The target was the Tc3 transposable element transposase from ants (Formicidae), possibly a single domain of it: MVEQNPQFFHTVCFSDEATFKSNGCVDRHNMHYWSRENPHWMRQIDNQRVWSINVWCGILNGHIIGPHFFDGTLNGATYYNFHENHLSLLLEDVDLHTRGQMWFQQDGAPAHSTRALQILLNQKYPHRWIGRNGPVAWPADLTPLDYFLWGYVKSIVYSEPPTTRDNMIVRITEVLENISSEVLRRAVDHLTHRIHLCRRFQGQNFEYLF

The starting binder was an antibody Fv: VH: QVQLQESGPGLVKPSETLSLTCTVSGFSVSFQQLHWVRQAPGKGLEWLGVIFNPELTLYNTPFTSRLTISVDTSKNQFSLKLSSVTAADTAVYYCARKGILDSDHWGQGTLVTVSS VL: EIVLTQSPDFQSVTPKEKVTITCRASQSVRNLVHWYQQKPDQSPKLLIKHGTKLDSGIPSRFSGSGSGTDFTLTINSLEAEDAATYYCQQNEYSPYTFGQGTKLEIK

Backbone model:
Amino acid sequence: MVEQNPQFFHTVCFSDEATFKSNGCVDRHNMHYWSRENPHWMRQIDNQRVWSINVWCGILNGHIIGPHFFDGTLNGATYYNFHENHLSLLLEDVDLHTRGQMWFQQDGAPAHSTRALQILLNQKYPHRWIGRNGPVAWPADLTPLDYFLWGYVKSIVYSEPPTTRDNMIVRITEVLENISSEVLRRAVDHLTHRIHLCRRFQGQNFEYLF
Amino acid sequence: QVQLQESGPGLVKPSETLSLTCTVSGFSVSFQQLHWVRQAPGKGLEWLGVIFNPELTLYNTPFTSRLTISVDTSKNQFSLKLSSVTAADTAVYYCARKGILDSDHWGQGTLVTVSS
Amino acid sequence: EIVLTQSPDFQSVTPKEKVTITCRASQSVRNLVHWYQQKPDQSPKLLIKHGTKLDSGIPSRFSGSGSGTDFTLTINSLEAEDAATYYCQQNEYSPYTFGQGTKLEIK
């Protein structure tokens, strides 16, 4: 169990997605000033400042896997395409022993729960994946991405006002590259404590207890 | 304008605890990489530790039993406590925030002398 | 623990010369190496982050290269104000060690 084999979690690729949105808005004080200018130019400026980014990351054995930025809507089709065509490229820097032993974890979001994906995961990770309708279930909100990674990344990338979508992609990528292996391993090690609390409450959502 | 300033006693007796505070302005101490670094007279830089949040601190190996780094968000400060000091702990102590997307910011340093 | 070994320990240099300082890590630290300049009685100043990225406000005569285990700081056309001690630091693995330093003096 967790206390008997805490190193198991370092063999798990914990995965999650996050959304990063622009904070662009039209200031009410500036709106009167802007109305005297060319409306087409104002619309162009507004469009450049309204964006969102869906990004996927994994944490495996003290390493960030990804980031992968979705070009559009995150749904079952785009998530399947990611697994089929992109994830293996992201794993190229992971040694063959680690890749051969790894487990893959995902939450039970609708995009993750398609039959096509189940078949693919059973092929790629036979008996070694965690998710809805998989061989092992996992409590929601119990991943290092939820309790550490996304909060950390968001606090840094939003310390300055967002600008363009491409600039935010650069910020996210740079922050992820700066996270040390030790920090990631420590974040995963904290999972042992959270699992212990989950057992006391029989697998209920316990994030609010922290 | 981002600023960090070390404060605390400049003289500490052997076996006592060295206690320093870094007062920060221009950013919140929450969710930052906050470091302590020291430099003995005429010597190189020695990393002491970093705090990312109250549950995640890293310490340099020789200091793991003597060093505590903590953050006080209500005062926008972070601190260092080094117990059981000896003359070998005489140094200039720096606090710093590591800039990931921006520049680093360092305090000016404070000399702490450990002497009877 | 990662040992960072700088070379040389000390160098006396003529203005306008090119200066190269190396930092070798005992194992790979990816690109998580940073270069600092420290003048007497001053705090360290970041020059290069992530191995190759020039920090804001640092003169373009400074550049960094390398990844993995071998890193280099280059000063193209040294100026008198560059007389200082230079340190590399890694933050891939705890402890976040510094190199022993390289002191540059002007002839």

The site was mostly helical. VH covered a hydrophobic patch formed by the target's Phe148, Tyr152, Ile156, Val175 and Val183, while VL met a more polar stretch from Glu174 to Glu182. Numbering is sequential along each chain, and residues without a VH or VL label belong to the target. All structures and binding outcomes here were computed predictions, and none was measured experimentally. Each mutant was compared with the working design, the best sequence up to that point.

The first mutant combined VL Leu32 to His with VL Ser94 to Arg, and predicted binding was far weaker. The leucine had rested against Asn178 and the serine against Glu182. The mutant could not be placed reliably on the target, so neither edit could be singled out, and the starting sequence remained the working design.

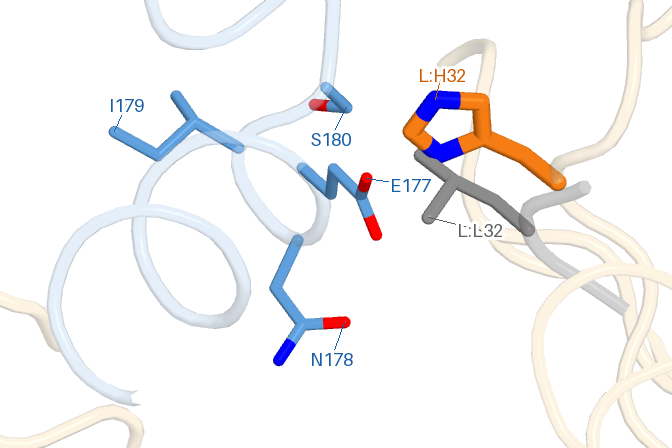
VL Leu32 to His near Asn178 and Ser180, with the old side chain gray, the new one orange and target residues blue. The close-ups each come from a single predicted structure, whose polar contacts are dashed; a bond that most other predictions lack is treated as absent in the text.

Changing VL Asn31 to Arg left predicted binding about the same. Neither side chain held a steady contact from this CDR-L1 position, although Glu177 lay nearby. An opposite charge in the neighborhood did not guarantee a salt bridge, and the edit was dropped.

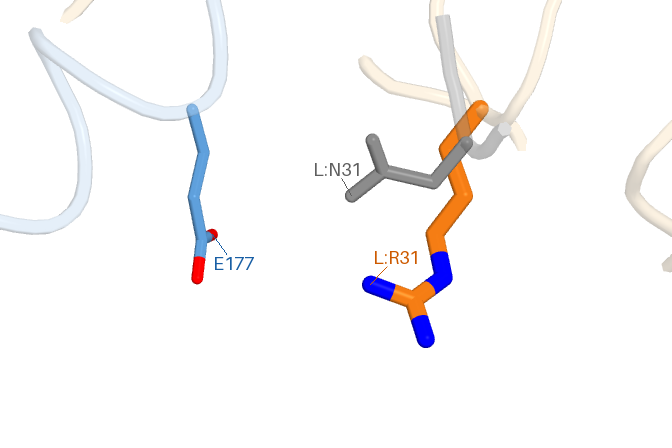
VL Asn31 to Arg beside Glu177.

A mutant pairing VH Thr57 to Asp with VL His50 to Tyr ranked lower and was set aside. The threonine had hydrogen-bonded to Arg186 through its backbone, while the histidine had lain against Glu174 and hydrogen-bonded to Asn178. A larger ring may have fitted poorly there, but no dependable structure emerged to show it.

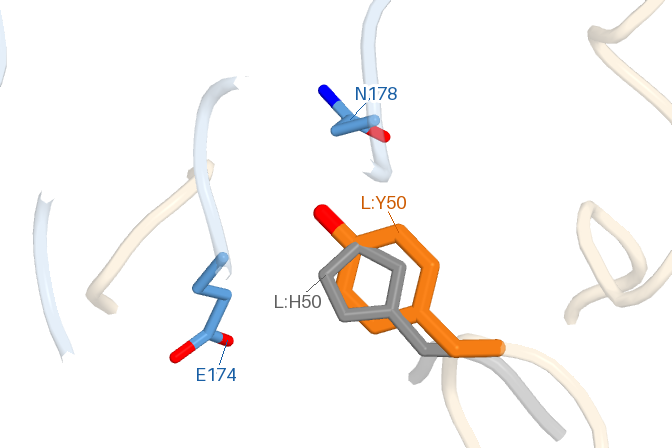
VL His50 to Tyr with Glu174 and Asn178.

With VL Tyr93 to Thr, predicted binding was essentially unchanged. The tyrosine had leaned on Ser181, whereas threonine only grazed Glu182. The aromatic ring therefore seemed to contribute little, and the working design stayed as it was.

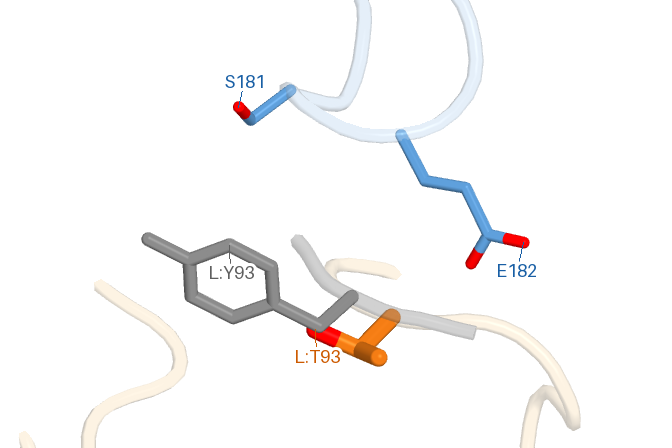
VL Tyr93 to Thr near Ser181 and Glu182.

VL Asn91 to Thr together with VL Tyr96 to Leu ranked level with the working design and was not kept. Both residues at VL position 91 merely brushed Ser180. Leucine gave up the tyrosine's packing and hydrogen bond with that serine, suggesting that these contacts were dispensable.

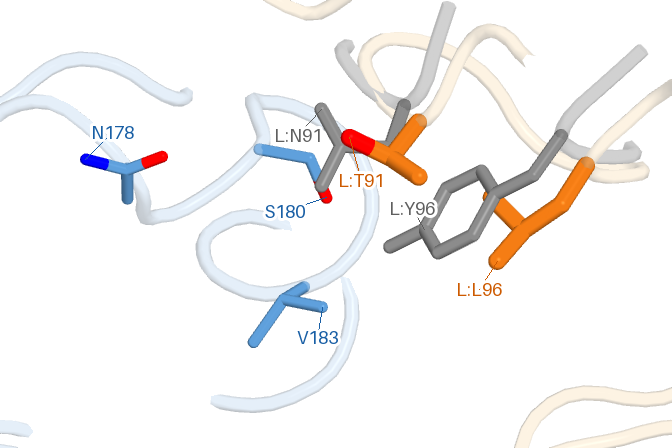
VL Asn91 to Thr and VL Tyr96 to Leu around Asn178, Ser180 and Val183.

Next came VL Arg30 to Lys with VL Asn31 to His, and predicted binding improved. Lysine lost the arginine's hydrogen bond to the Ile179 backbone and only skimmed His63 and Ser181. Histidine, however, formed a hydrogen bond to Asn178 from a previously idle position. That bond plausibly outweighed the loss, though this mutant alone could not separate the edits. Both entered the working design.

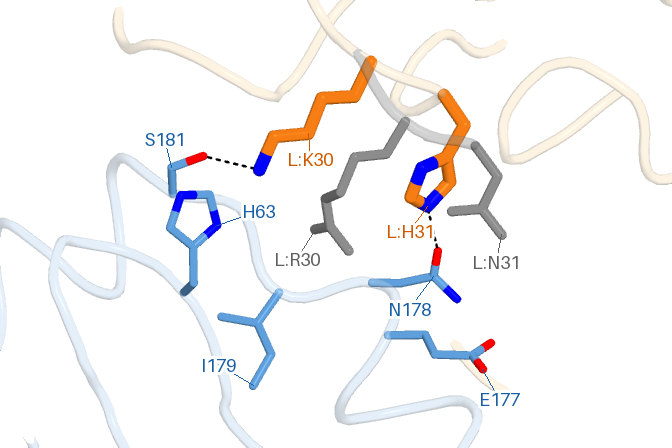
VL Arg30 to Lys and VL Asn31 to His near His63, Asn178, Ile179 and Ser181.

Combining VH Ile100 to Leu with VL Glu92 to Tyr greatly reduced predicted binding. The isoleucine had packed against Ile156 and Val175, and the glutamate had hydrogen-bonded with Ser181 and the Glu182 backbone. Altered branching in the hydrophobic patch or a bulky ring beside Ser181 could have been responsible, but the modelled complex was too uncertain to tell. Both edits were discarded.

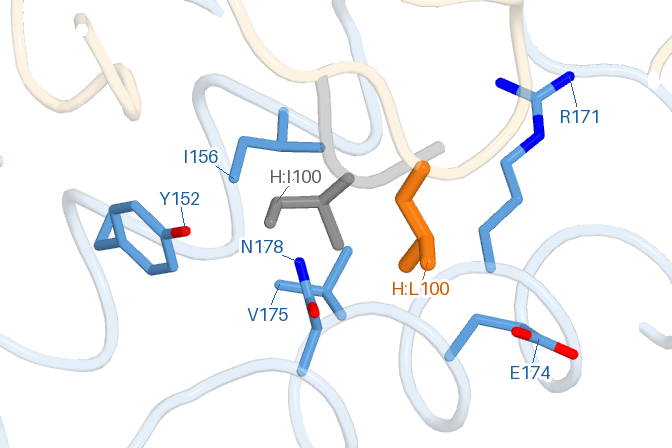
VH Ile100 to Leu among Tyr152, Ile156, Val175 and Asn178.

VL Tyr96 to Asp made no clear difference to predicted binding and was not adopted. Aspartate lost the hydrogen bond to Ser180 and found no lasting partner. Like the earlier leucine, it implied that little depended on this side chain.

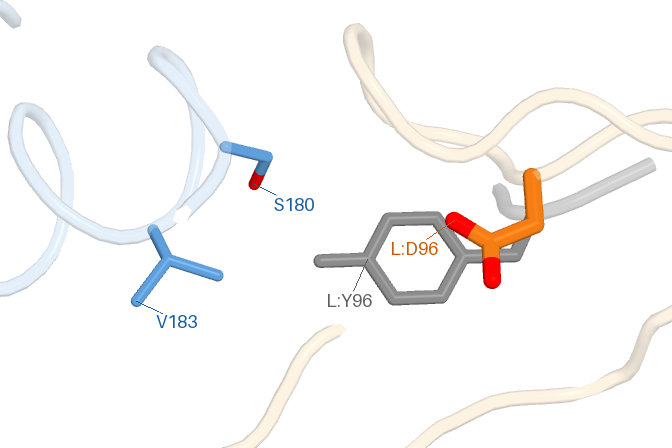
VL Tyr96 to Asp beside Ser180 and Val183.

When VL Lys30 was changed back to Arg, predicted binding was stronger, and the edit was carried forward. The hydrogen bond to the Ile179 backbone returned, probably because arginine's guanidinium group reaches farther and offers more donors than lysine's amine. Elsewhere, VH Phe31 gained contact with Ser155. The working design now differed from the start only by VL His31, which isolated that residue as beneficial too.

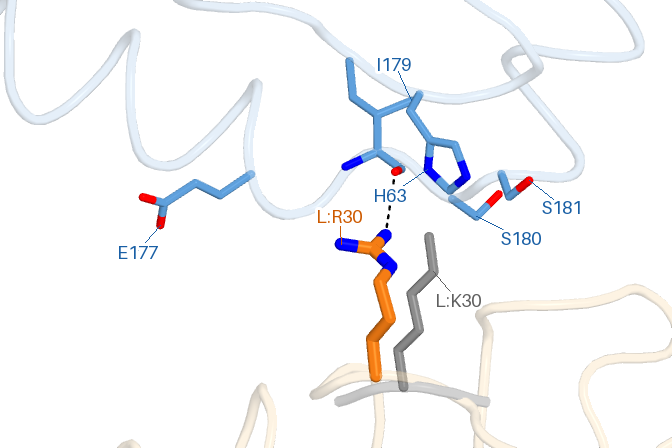
VL Lys30 to Arg with His63, Glu177, Ile179 and Ser181.

The mutant carrying VL Leu32 to Thr and VL Glu92 to Tyr ranked far worse and was rejected. The leucine had sat against Ser180, and the glutamate had bonded to the Ser181 backbone. No trustworthy arrangement was predicted afterward. Both mutants with tyrosine at VL position 92 had now fallen steeply, although each carried a second edit.

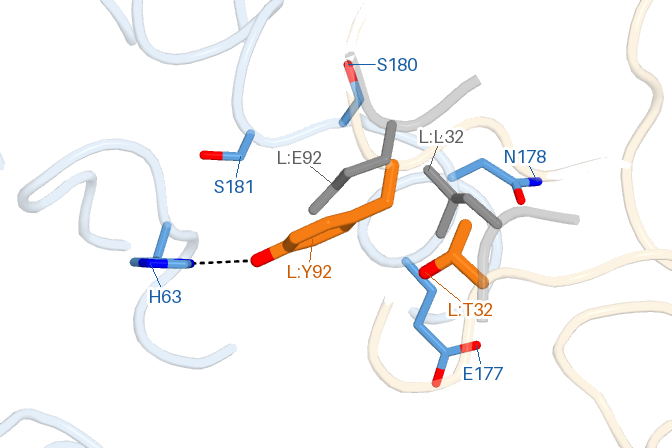
VL Leu32 to Thr and VL Glu92 to Tyr near Asn178, Ser180 and Ser181.

VH Phe52 to Tyr with VH Ile100 to Val ranked higher and became the working design. Tyrosine kept the ring's contacts with Tyr152 and Val183 and also reached Phe148. Valine, one carbon smaller but still beta-branched, preserved the packing against Ile156 and Val175. Broader aromatic contact was a plausible source of the gain, but neither edit was tested alone.

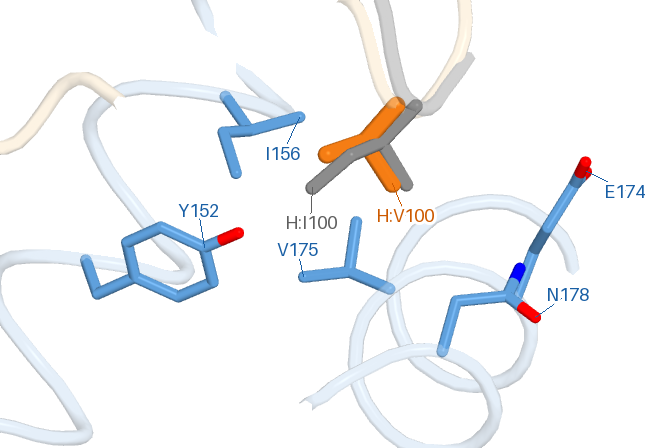
VH Ile100 to Val among Tyr152, Ile156 and Val175.

Predicted binding of the mutant with VH Tyr52 to Phe and VL Lys53 to Gln was weaker, so neither edit stayed. Phenylalanine no longer reached Phe148, and neutral glutamine replaced the lysine's salt bridge to Glu174 with a glancing contact. Either loss, or both, could have accounted for the decline.

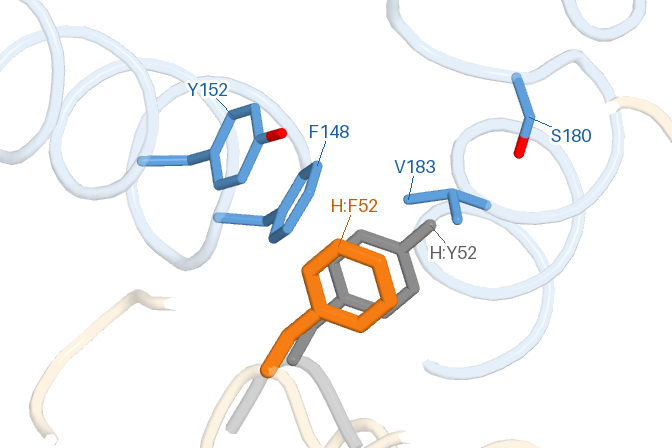
VH Tyr52 to Phe with Phe148, Tyr152 and Val183.

Shortening VL Glu92 to Asp left the ranking about the same. Aspartate made hydrogen bonds along Ser180, Ser181 and Glu182, largely through backbone atoms, while VL Arg30 lost a bond to Glu177 and VL Leu32 lost contact with Ser180. Gains and losses may have cancelled, and the glutamate was retained.

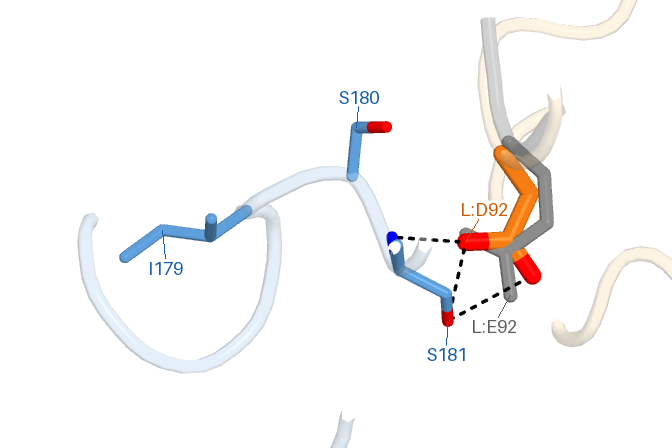
VL Glu92 to Asp beside Ile179, Ser180 and Ser181.

After the single edit VL His31 to Asp, predicted binding was much weaker. Histidine had hydrogen-bonded to Asn178 and the Glu177 backbone, whereas aspartate made no stable contact. Its neighbors suffered as well: VL Arg30 lost its bonds to the target backbone, and VL Leu32 came away from Asn178. Repulsion from Glu177 may have unsettled the loop, which would fit the earlier tolerance of arginine here. The histidine stayed.

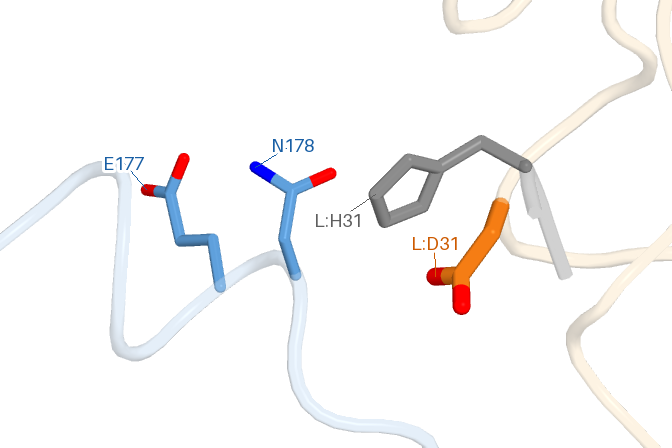
VL His31 to Asp next to Glu177 and Asn178.

VH Ser30 to Tyr plus VL Leu32 to Asn reduced predicted binding and was left behind. Tyrosine kept the backbone hydrogen bond to Ser155 and added packing against that residue and the target's Tyr33. Asparagine lost the leucine's contacts with Asn178 and Ser180, and VL Arg30 and VL His31 let go of the target backbone. The loosening of CDR-L1 apparently outweighed any gain in VH.

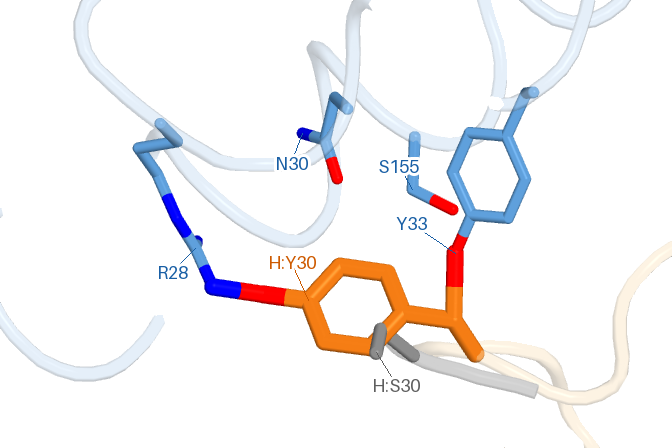
VH Ser30 to Tyr near the target's Arg28, Asn30, Tyr33 and Ser155.

A mutant joining VH Leu56 to Ile with VL Leu32 to Asn ranked worse and was not kept. Isoleucine stayed against Phe148 but traded Arg186 for Ala187. Asparagine scarcely reached Asn178, and VL hydrogen bonds to the backbones of Glu177, Ile179 and Ser181 disappeared. The recurring pattern suggested that VL Leu32 helped position its neighbors, although it was never edited alone.

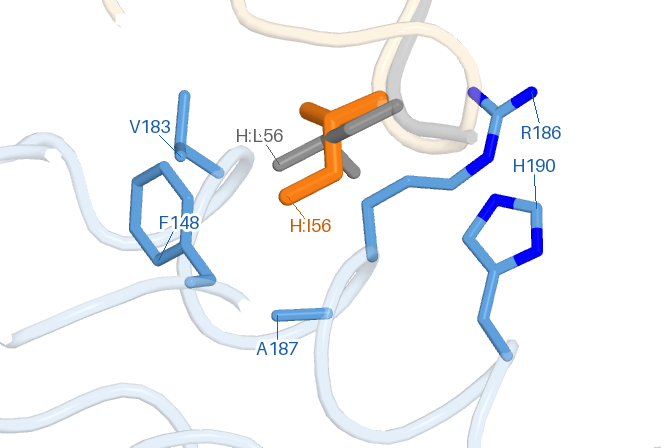
VH Leu56 to Ile with Phe148, Arg186 and Ala187.

The best design overall carried VH Phe52 to Tyr, VH Ile100 to Val and VL Asn31 to His. It ranked far higher than the start, with a confidently modelled interface.

Its sequence was: VH: QVQLQESGPGLVKPSETLSLTCTVSGFSVSFQQLHWVRQAPGKGLEWLGVIYNPELTLYNTPFTSRLTISVDTSKNQFSLKLSSVTAADTAVYYCARKGVLDSDHWGQGTLVTVSS VL: EIVLTQSPDFQSVTPKEKVTITCRASQSVRHLVHWYQQKPDQSPKLLIKHGTKLDSGIPSRFSGSGSGTDFTLTINSLEAEDAATYYCQQNEYSPYTFGQGTKLEIK

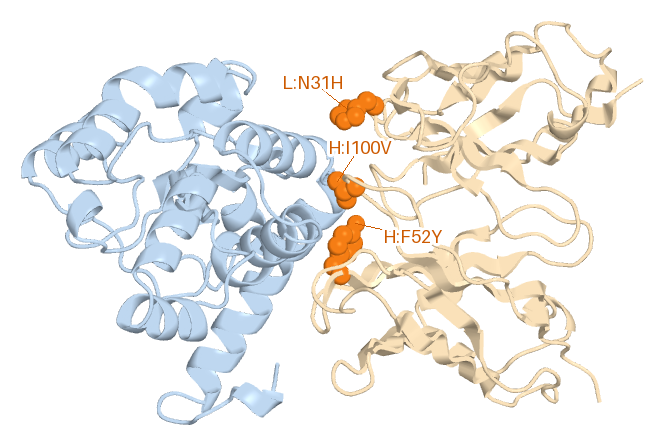
The final complex, with the target pale blue, the binder pale orange and side chains that differ from the start as orange spheres.

Taken together, the predictions favored a binder that covered the target's hydrophobic helices with aromatic and aliphatic side chains. VH Tyr52 lay against Phe148, Tyr152 and Val183, and compact, beta-branched VH Val100 against Ile156 and Val175. VH Leu56 and the untested VH Leu58 and VH Leu101 extended that packing.

Along the polar stretch, the clearest preferences were for a long hydrogen-bond donor, VL Arg30, reaching the target backbone, and for VL His31 bonding to Glu177 and Asn178. Less direct evidence supported nonpolar VL Leu32 beside them, VL His50 at Asn178 and positively charged VL Lys53 opposite Glu174. Either acidic residue served at VL position 92, while VL positions 91, 93 and 96 tolerated the replacements tried. The predictions argued against aspartate at VL position 31 and, from paired edits only, against polar residues at VL position 32 or tyrosine at VL position 92.